Side-chain substitutions in a minibinder against a DUF3310 domain-containing protein

The target is a DUF3310 domain-containing protein from Coriobacteriales.

Target sequence: MDQSVDKEIHEPSRVSHPIHYAGDGKVECMDALRSMMAPIKDNLSGTVAYWWGCAFKYLWRWYLKNGLEDLLKARQCLDYLIEDYTSKADHESRG

Starting binder sequence: MTPAERRIKREYEAALIRISDKKLDLTAETLIALEKARARLARDPGDEEARREIERLEARYGRDTDRFKARYRAAKREFKARMRREAAQ

Modelled complex:
Amino acid sequence: MDQSVDKEIHEPSRVSHPIHYAGDGKVECMDALRSMMAPIKDNLSGTVAYWWGCAFKYLWRWYLKNGLEDLLKARQCLDYLIEDYTSKADHESRG
Amino acid sequence: MTPAERRIKREYEAALIRISDKKLDLTAETLIALEKARARLARDPGDEEARREIERLEARYGRDTDRFKARYRAAKREFKARMRREAAQ
């Protein structure tokens, strides 16, 4: 059963899209994340994209997957994002 | 910025991400336990076991997060050194 999927497996998933990322089946978590970042894609640093994306994914899935744990992880990702932002602001203000 | 300098910057960003991911993985269980203990104490302010648990967990969180500060500094030093070597080319 899972072996028949190997012939058509895409890199991000070997079996199927997880239900906790499926949304309404029309707009999935990755679609929404791409749309959210699209207007500033060319100016997006790797660290900002990663922590913003992680926070978004944890908030997307928390109710269906890990509950409180995912809420706390999302909060930590936002803290990392804020730290990145304020570090750049601190350097600019000192300069 | 040259292609080599852009590569060095991307690798530095990847290093920062790996450090922060490990920090999140290490501290997630502590943060969950803290929220639960804080909820116990809010329901019963006289719960001395919850109070001691919060103290232990906050100390653990501080120790764990402090260790990552050195990793961030080391990554930044390596990044600066690589950029200096590249600029000297």

Nothing here is measured: every structure and every effect on binding is a computed prediction.

The first trial makes the substitution E35R in the binder's first helix, where the glutamate lies against target L72 and forms a salt bridge with target R75. Predicted affinity, with the starting design as reference, decreases sharply. The variant cannot be placed reliably on the target. Reversing the charge removes the salt bridge, which this particular design may be unable to spare.

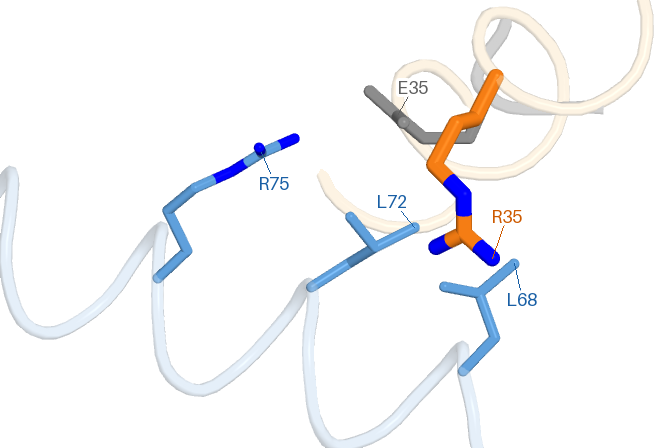
E35R, laid onto the starting design's pose near target L68, L72 and R75, with the old side chain gray, the new one orange and target residues blue. Only one of the repeated predictions is pictured each time, with dashes for its possible hydrogen bonds; the text counts only contacts that most of the models share.

The next trial, K23R, replaces a first-helix lysine resting on target Y80. Compared with the starting design, the variant shows essentially no change in predicted affinity. Arginine adds a hydrogen bond to Y80, but binder E13 and S20 lose hydrogen bonds to target G46 and Y80, so gains and losses may cancel. Lysine stays.

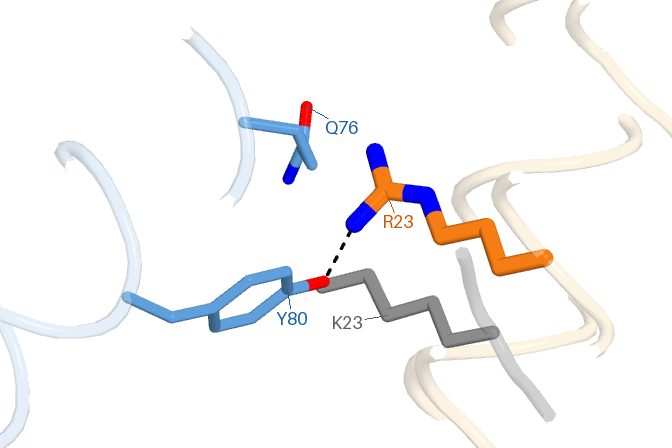
K23R with target Q76 and Y80.

A28I enlarges a first-helix alanine that only grazes target K73. The variant is predicted to outbind the starting design by a wide margin. Isoleucine reaches target E69, L72 and K73, probably filling empty space and burying nonpolar surface, including the hydrocarbon stems of the charged residues. This becomes the best design so far.

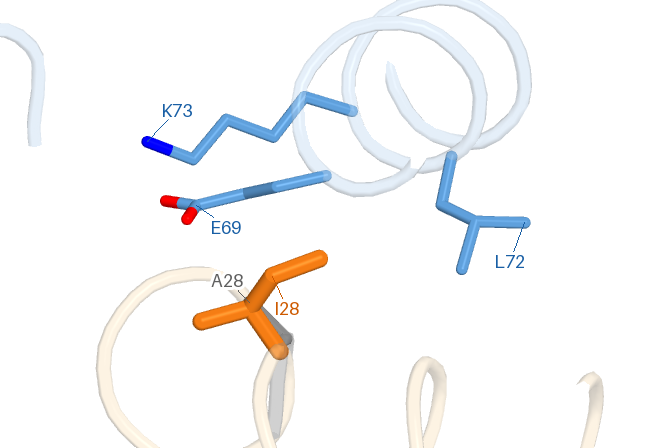
A28I with target E69, L72 and K73.

D21E lengthens a binder aspartate that touches target Y50 and hydrogen-bonds to it. Predicted affinity is maintained relative to the best design so far. Glutamate keeps both interactions and reaches target W51, while binder E13 loses a salt bridge to target K88. Either acid seems to serve Y50, and aspartate is retained.

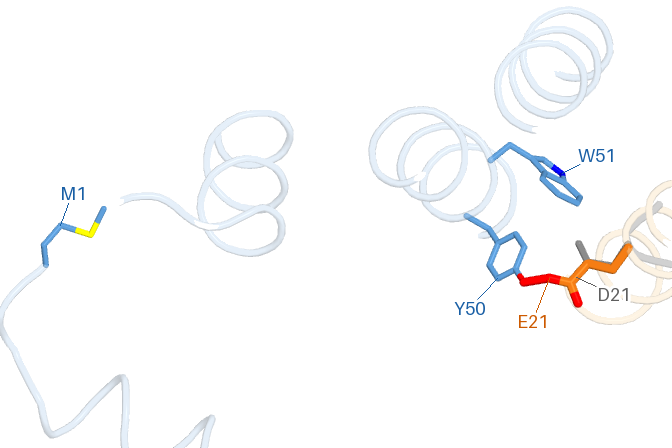
D21E with target M1, Y50 and W51.

L31I alters a binder leucine in marginal contact with target L72 and Q76. Against the best design so far, the variant shows a large loss of predicted affinity. Isoleucine settles on Q76, but the binder shifts, gaining some contacts while its E13 leaves target T47 and its S20 loses a backbone hydrogen bond to target Y80. Branching next to the backbone may disturb how the helix sits. Leucine stays.

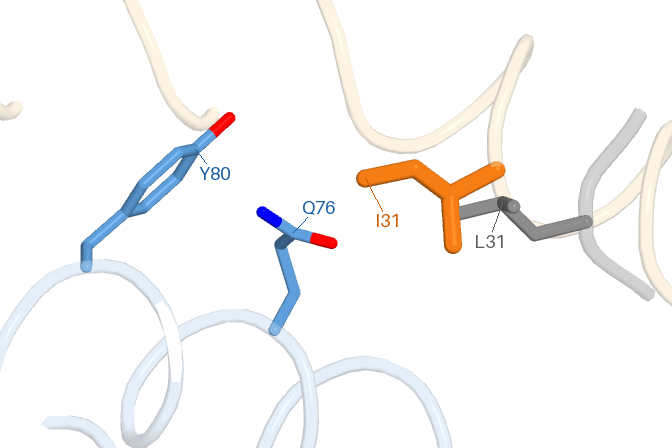
L31I with target Q76 and Y80.

F68R, in the binder's second helix, replaces a phenylalanine with no stable target contact. The variant is predicted to outbind the best design so far. Arginine lies against target Y80 and forms a salt bridge with target E83, a pairing that likely suits its long stem and charged tip. The pose also shifts: binder L16, D25 and T27 engage the target, while binder K23 leaves Y80. R68 is carried forward.

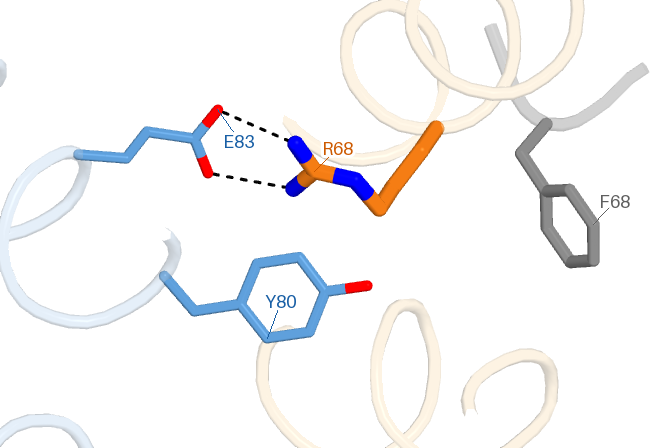
F68R with target Y80 and E83.

S20I changes a binder serine nestled against target W51 and Y80. Predicted affinity falls steeply from that of the best design so far. Isoleucine touches the same rings, but binder L24 loses target Q76 and binder R68 loses Y80. The larger side chain probably props the surfaces apart, and it is not kept.

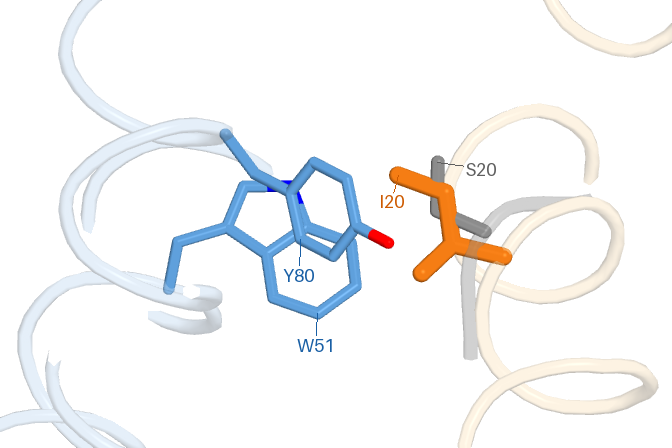
S20I with target W51 and Y80.

S20G removes that serine's side chain from beside target W51 and Y80. Compared with the best design so far, the variant shows no real change in predicted affinity. Glycine gives up the packing but makes a backbone hydrogen bond to Y80. Together with the isoleucine result, this suggests that smallness matters more here than the hydroxyl. Serine remains.

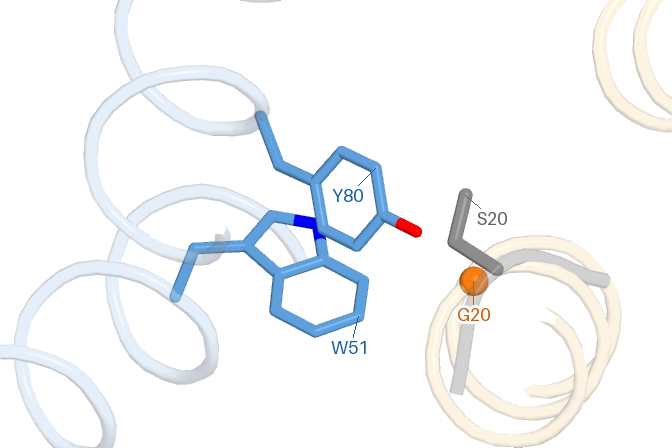
S20G with target W51 and Y80.

I32V shortens a binder isoleucine that covers target E69 and L72. The variant is predicted to match the best design so far. Valine keeps only L72, suggesting that this nonpolar contact is the more useful one. Isoleucine is retained.

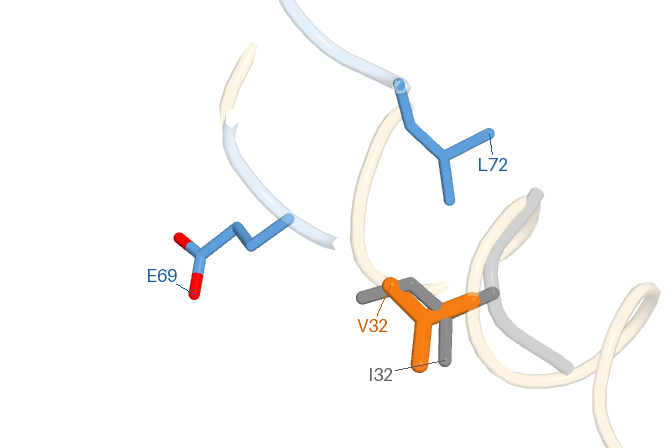
I32V with target E69 and L72.

E35R is now tried in the binder carrying I28 and R68, whose glutamate still touches target L72 and pairs with target R75. Predicted affinity is maintained relative to the best design so far. The salt bridge disappears, and arginine merely brushes target L68 and L72. The contrast with the first trial suggests that the added anchors make this bridge dispensable. Glutamate stays.

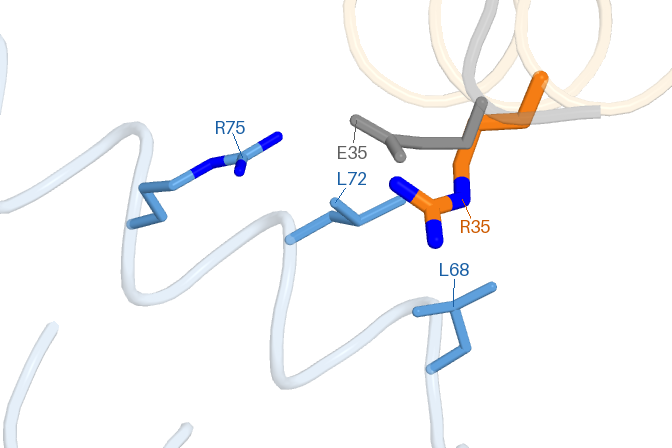
E35R with target L68, L72 and R75.

R68L replaces the binder arginine that lies on target Y80 and pairs with target E83. Against the best design so far, the variant shows a large loss of predicted affinity. No dependable binding arrangement emerges. Like the original phenylalanine, leucine cannot form the salt bridge, which suggests that this site rewards charge and reach over hydrophobicity. Arginine stays.

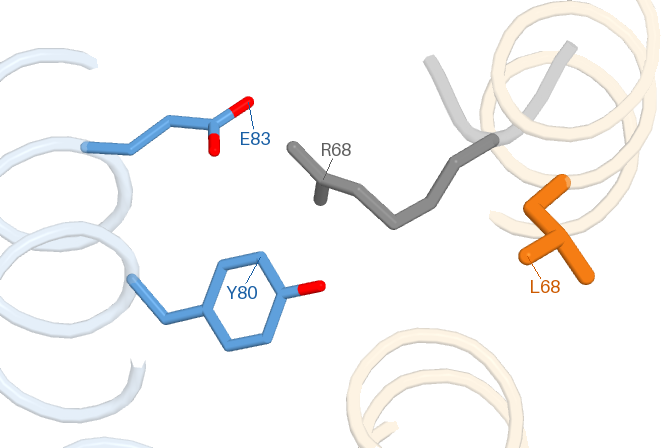
R68L with target Y80 and E83.

E13N changes a first-helix glutamate that contacts target T47 and hydrogen-bonds to the backbone of target G46. The variant is predicted to underperform the best design so far. Asparagine keeps T47 but loses the hydrogen bond, perhaps leaving its polar amide without a partner. It is not adopted.

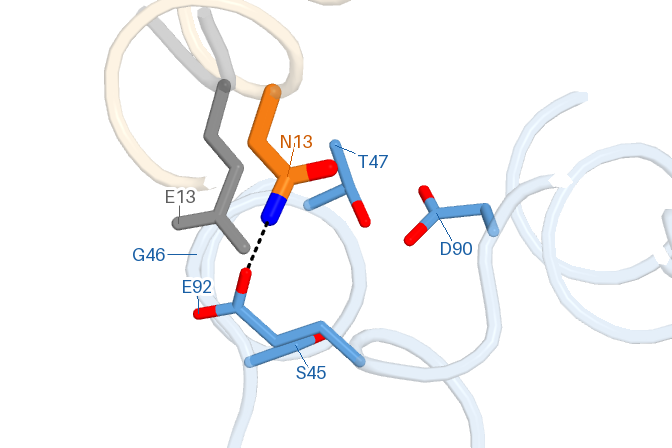
E13N with target S45, G46, T47, D90 and E92.

K69I replaces a second-helix lysine at the edge of contact with target E83. Predicted affinity decreases greatly relative to the best design so far. Isoleucine is just as marginal to E83, so the contacts do not explain the drop, although losing a positive charge near that acid could contribute. Lysine is kept.

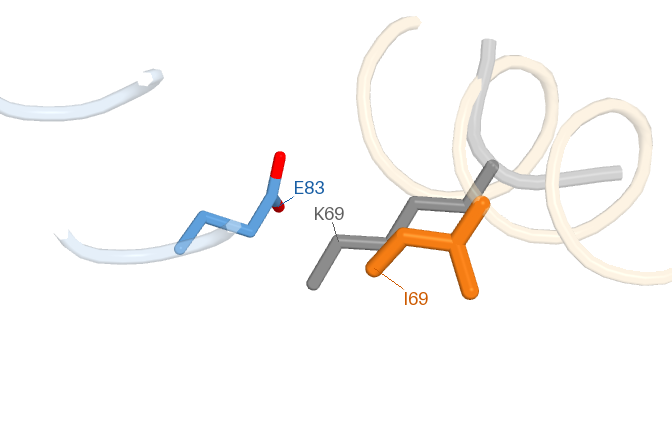
K69I with target E83.

I28K puts a charge in place of the binder isoleucine packed against target L72 and K73. Compared with the best design so far, the variant shows a severe loss of predicted affinity. Lysine forms a salt bridge with target E69, but gives up the packing and approaches the positive K73, which loses its bridge to binder D25. The new ion pair apparently cannot repay these costs, and isoleucine stays.

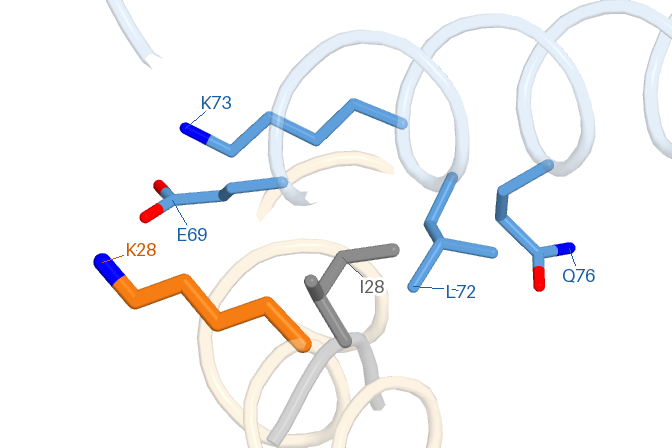
I28K with target E69, L72, K73 and Q76.

K23H replaces a binder lysine that by now has no lasting target contact. The variant is predicted to outbind the best design so far. Histidine rests on target Y80 and hydrogen-bonds to it, while binder S20 gains hydrogen bonds to target W51 and Y80; binder D25 and T27 lose contacts. Arginine also bonded to Y80 in the starting design, without benefit, so the advantage may lie in a compact ring that lets S20 engage too. H23 is carried forward.

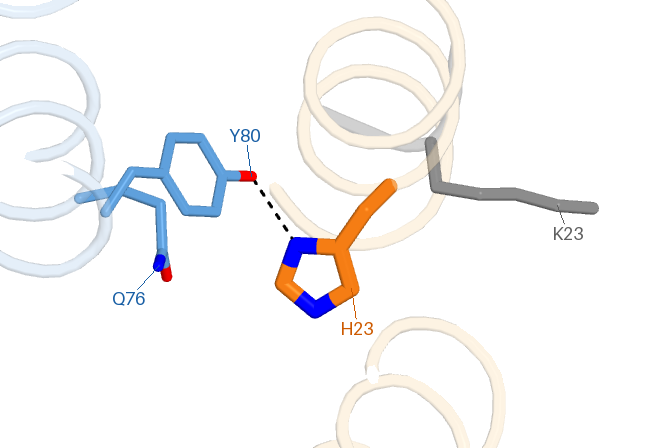
K23H with target Q76 and Y80.

I17T changes a binder isoleucine lying against target T47 and Y50. Predicted affinity holds level with the best design so far. Threonine keeps both contacts and adds target W51, so its similarly branched shape seems sufficient despite its polarity. Isoleucine is retained.

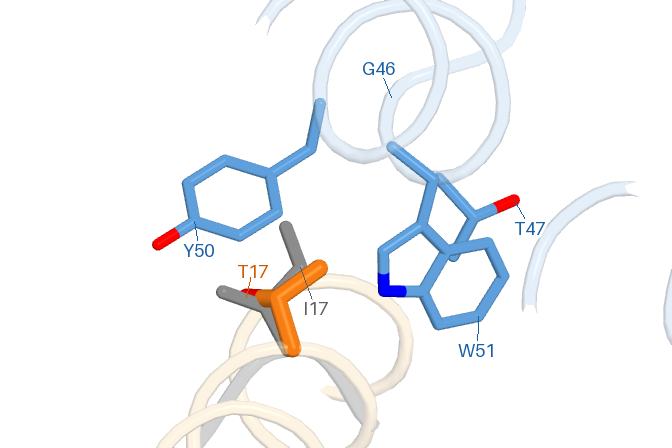
I17T with target G46, T47, Y50 and W51.

E13A trims the binder glutamate, which now only rests on target T47. Compared with the best design so far, the variant shows no appreciable change in predicted affinity. Alanine scarcely reaches T47. With the G46 hydrogen bond already absent there may be little to lose, and unlike asparagine, alanine brings no polar group to satisfy. Glutamate remains.

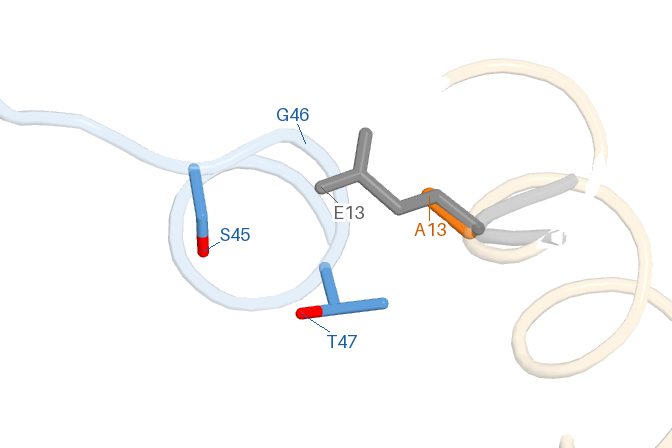
E13A with target S45, G46 and T47.

The best design overall carries A28I, F68R and K23H. It has a confidently modelled interface and is predicted to bind far better than the starting design.

Final binder sequence: MTPAERRIKREYEAALIRISDKHLDLTIETLIALEKARARLARDPGDEEARREIERLEARYGRDTDRRKARYRAAKREFKARMRREAAQ

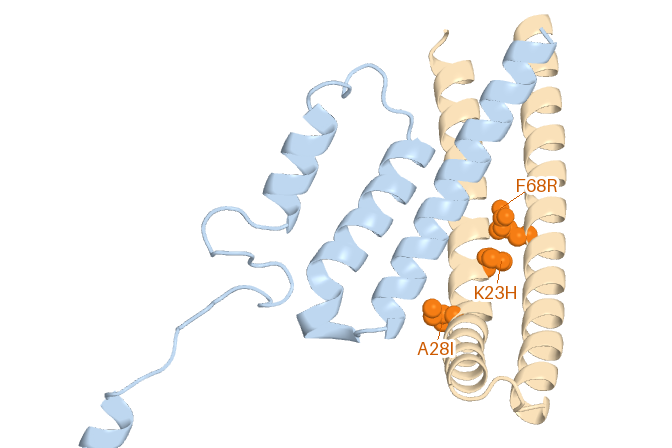
The final complex, with the target pale blue, the binder pale orange and the side chains that differ from the start as orange spheres.

The predictions favor a binder that covers the target's L72 patch with nonpolar side chains and meets its aromatic residues with polar ones. On the binder's first helix, position 28 favors isoleucine against target E69, L72 and K73, supported by isoleucine or valine at 32. Position 20 needs to stay small beside target W51 and Y80, and histidine is preferred at 23 for Y80. Either acid at 21 serves target Y50, with isoleucine or threonine at 17 nearby. On the second helix, the favored residues are arginine at 68, spanning target Y80 and E83, and lysine at 69, which also pairs with E83 in the final model.

The predictions disfavor bulk at binder position 20, lysine at 28, isoleucine at 31, asparagine at 13, and nonpolar residues at 68 or 69. Glutamate at 35, opposite target R75, is the safer choice, although its salt bridge appears to matter less once the rest of the interface is well anchored.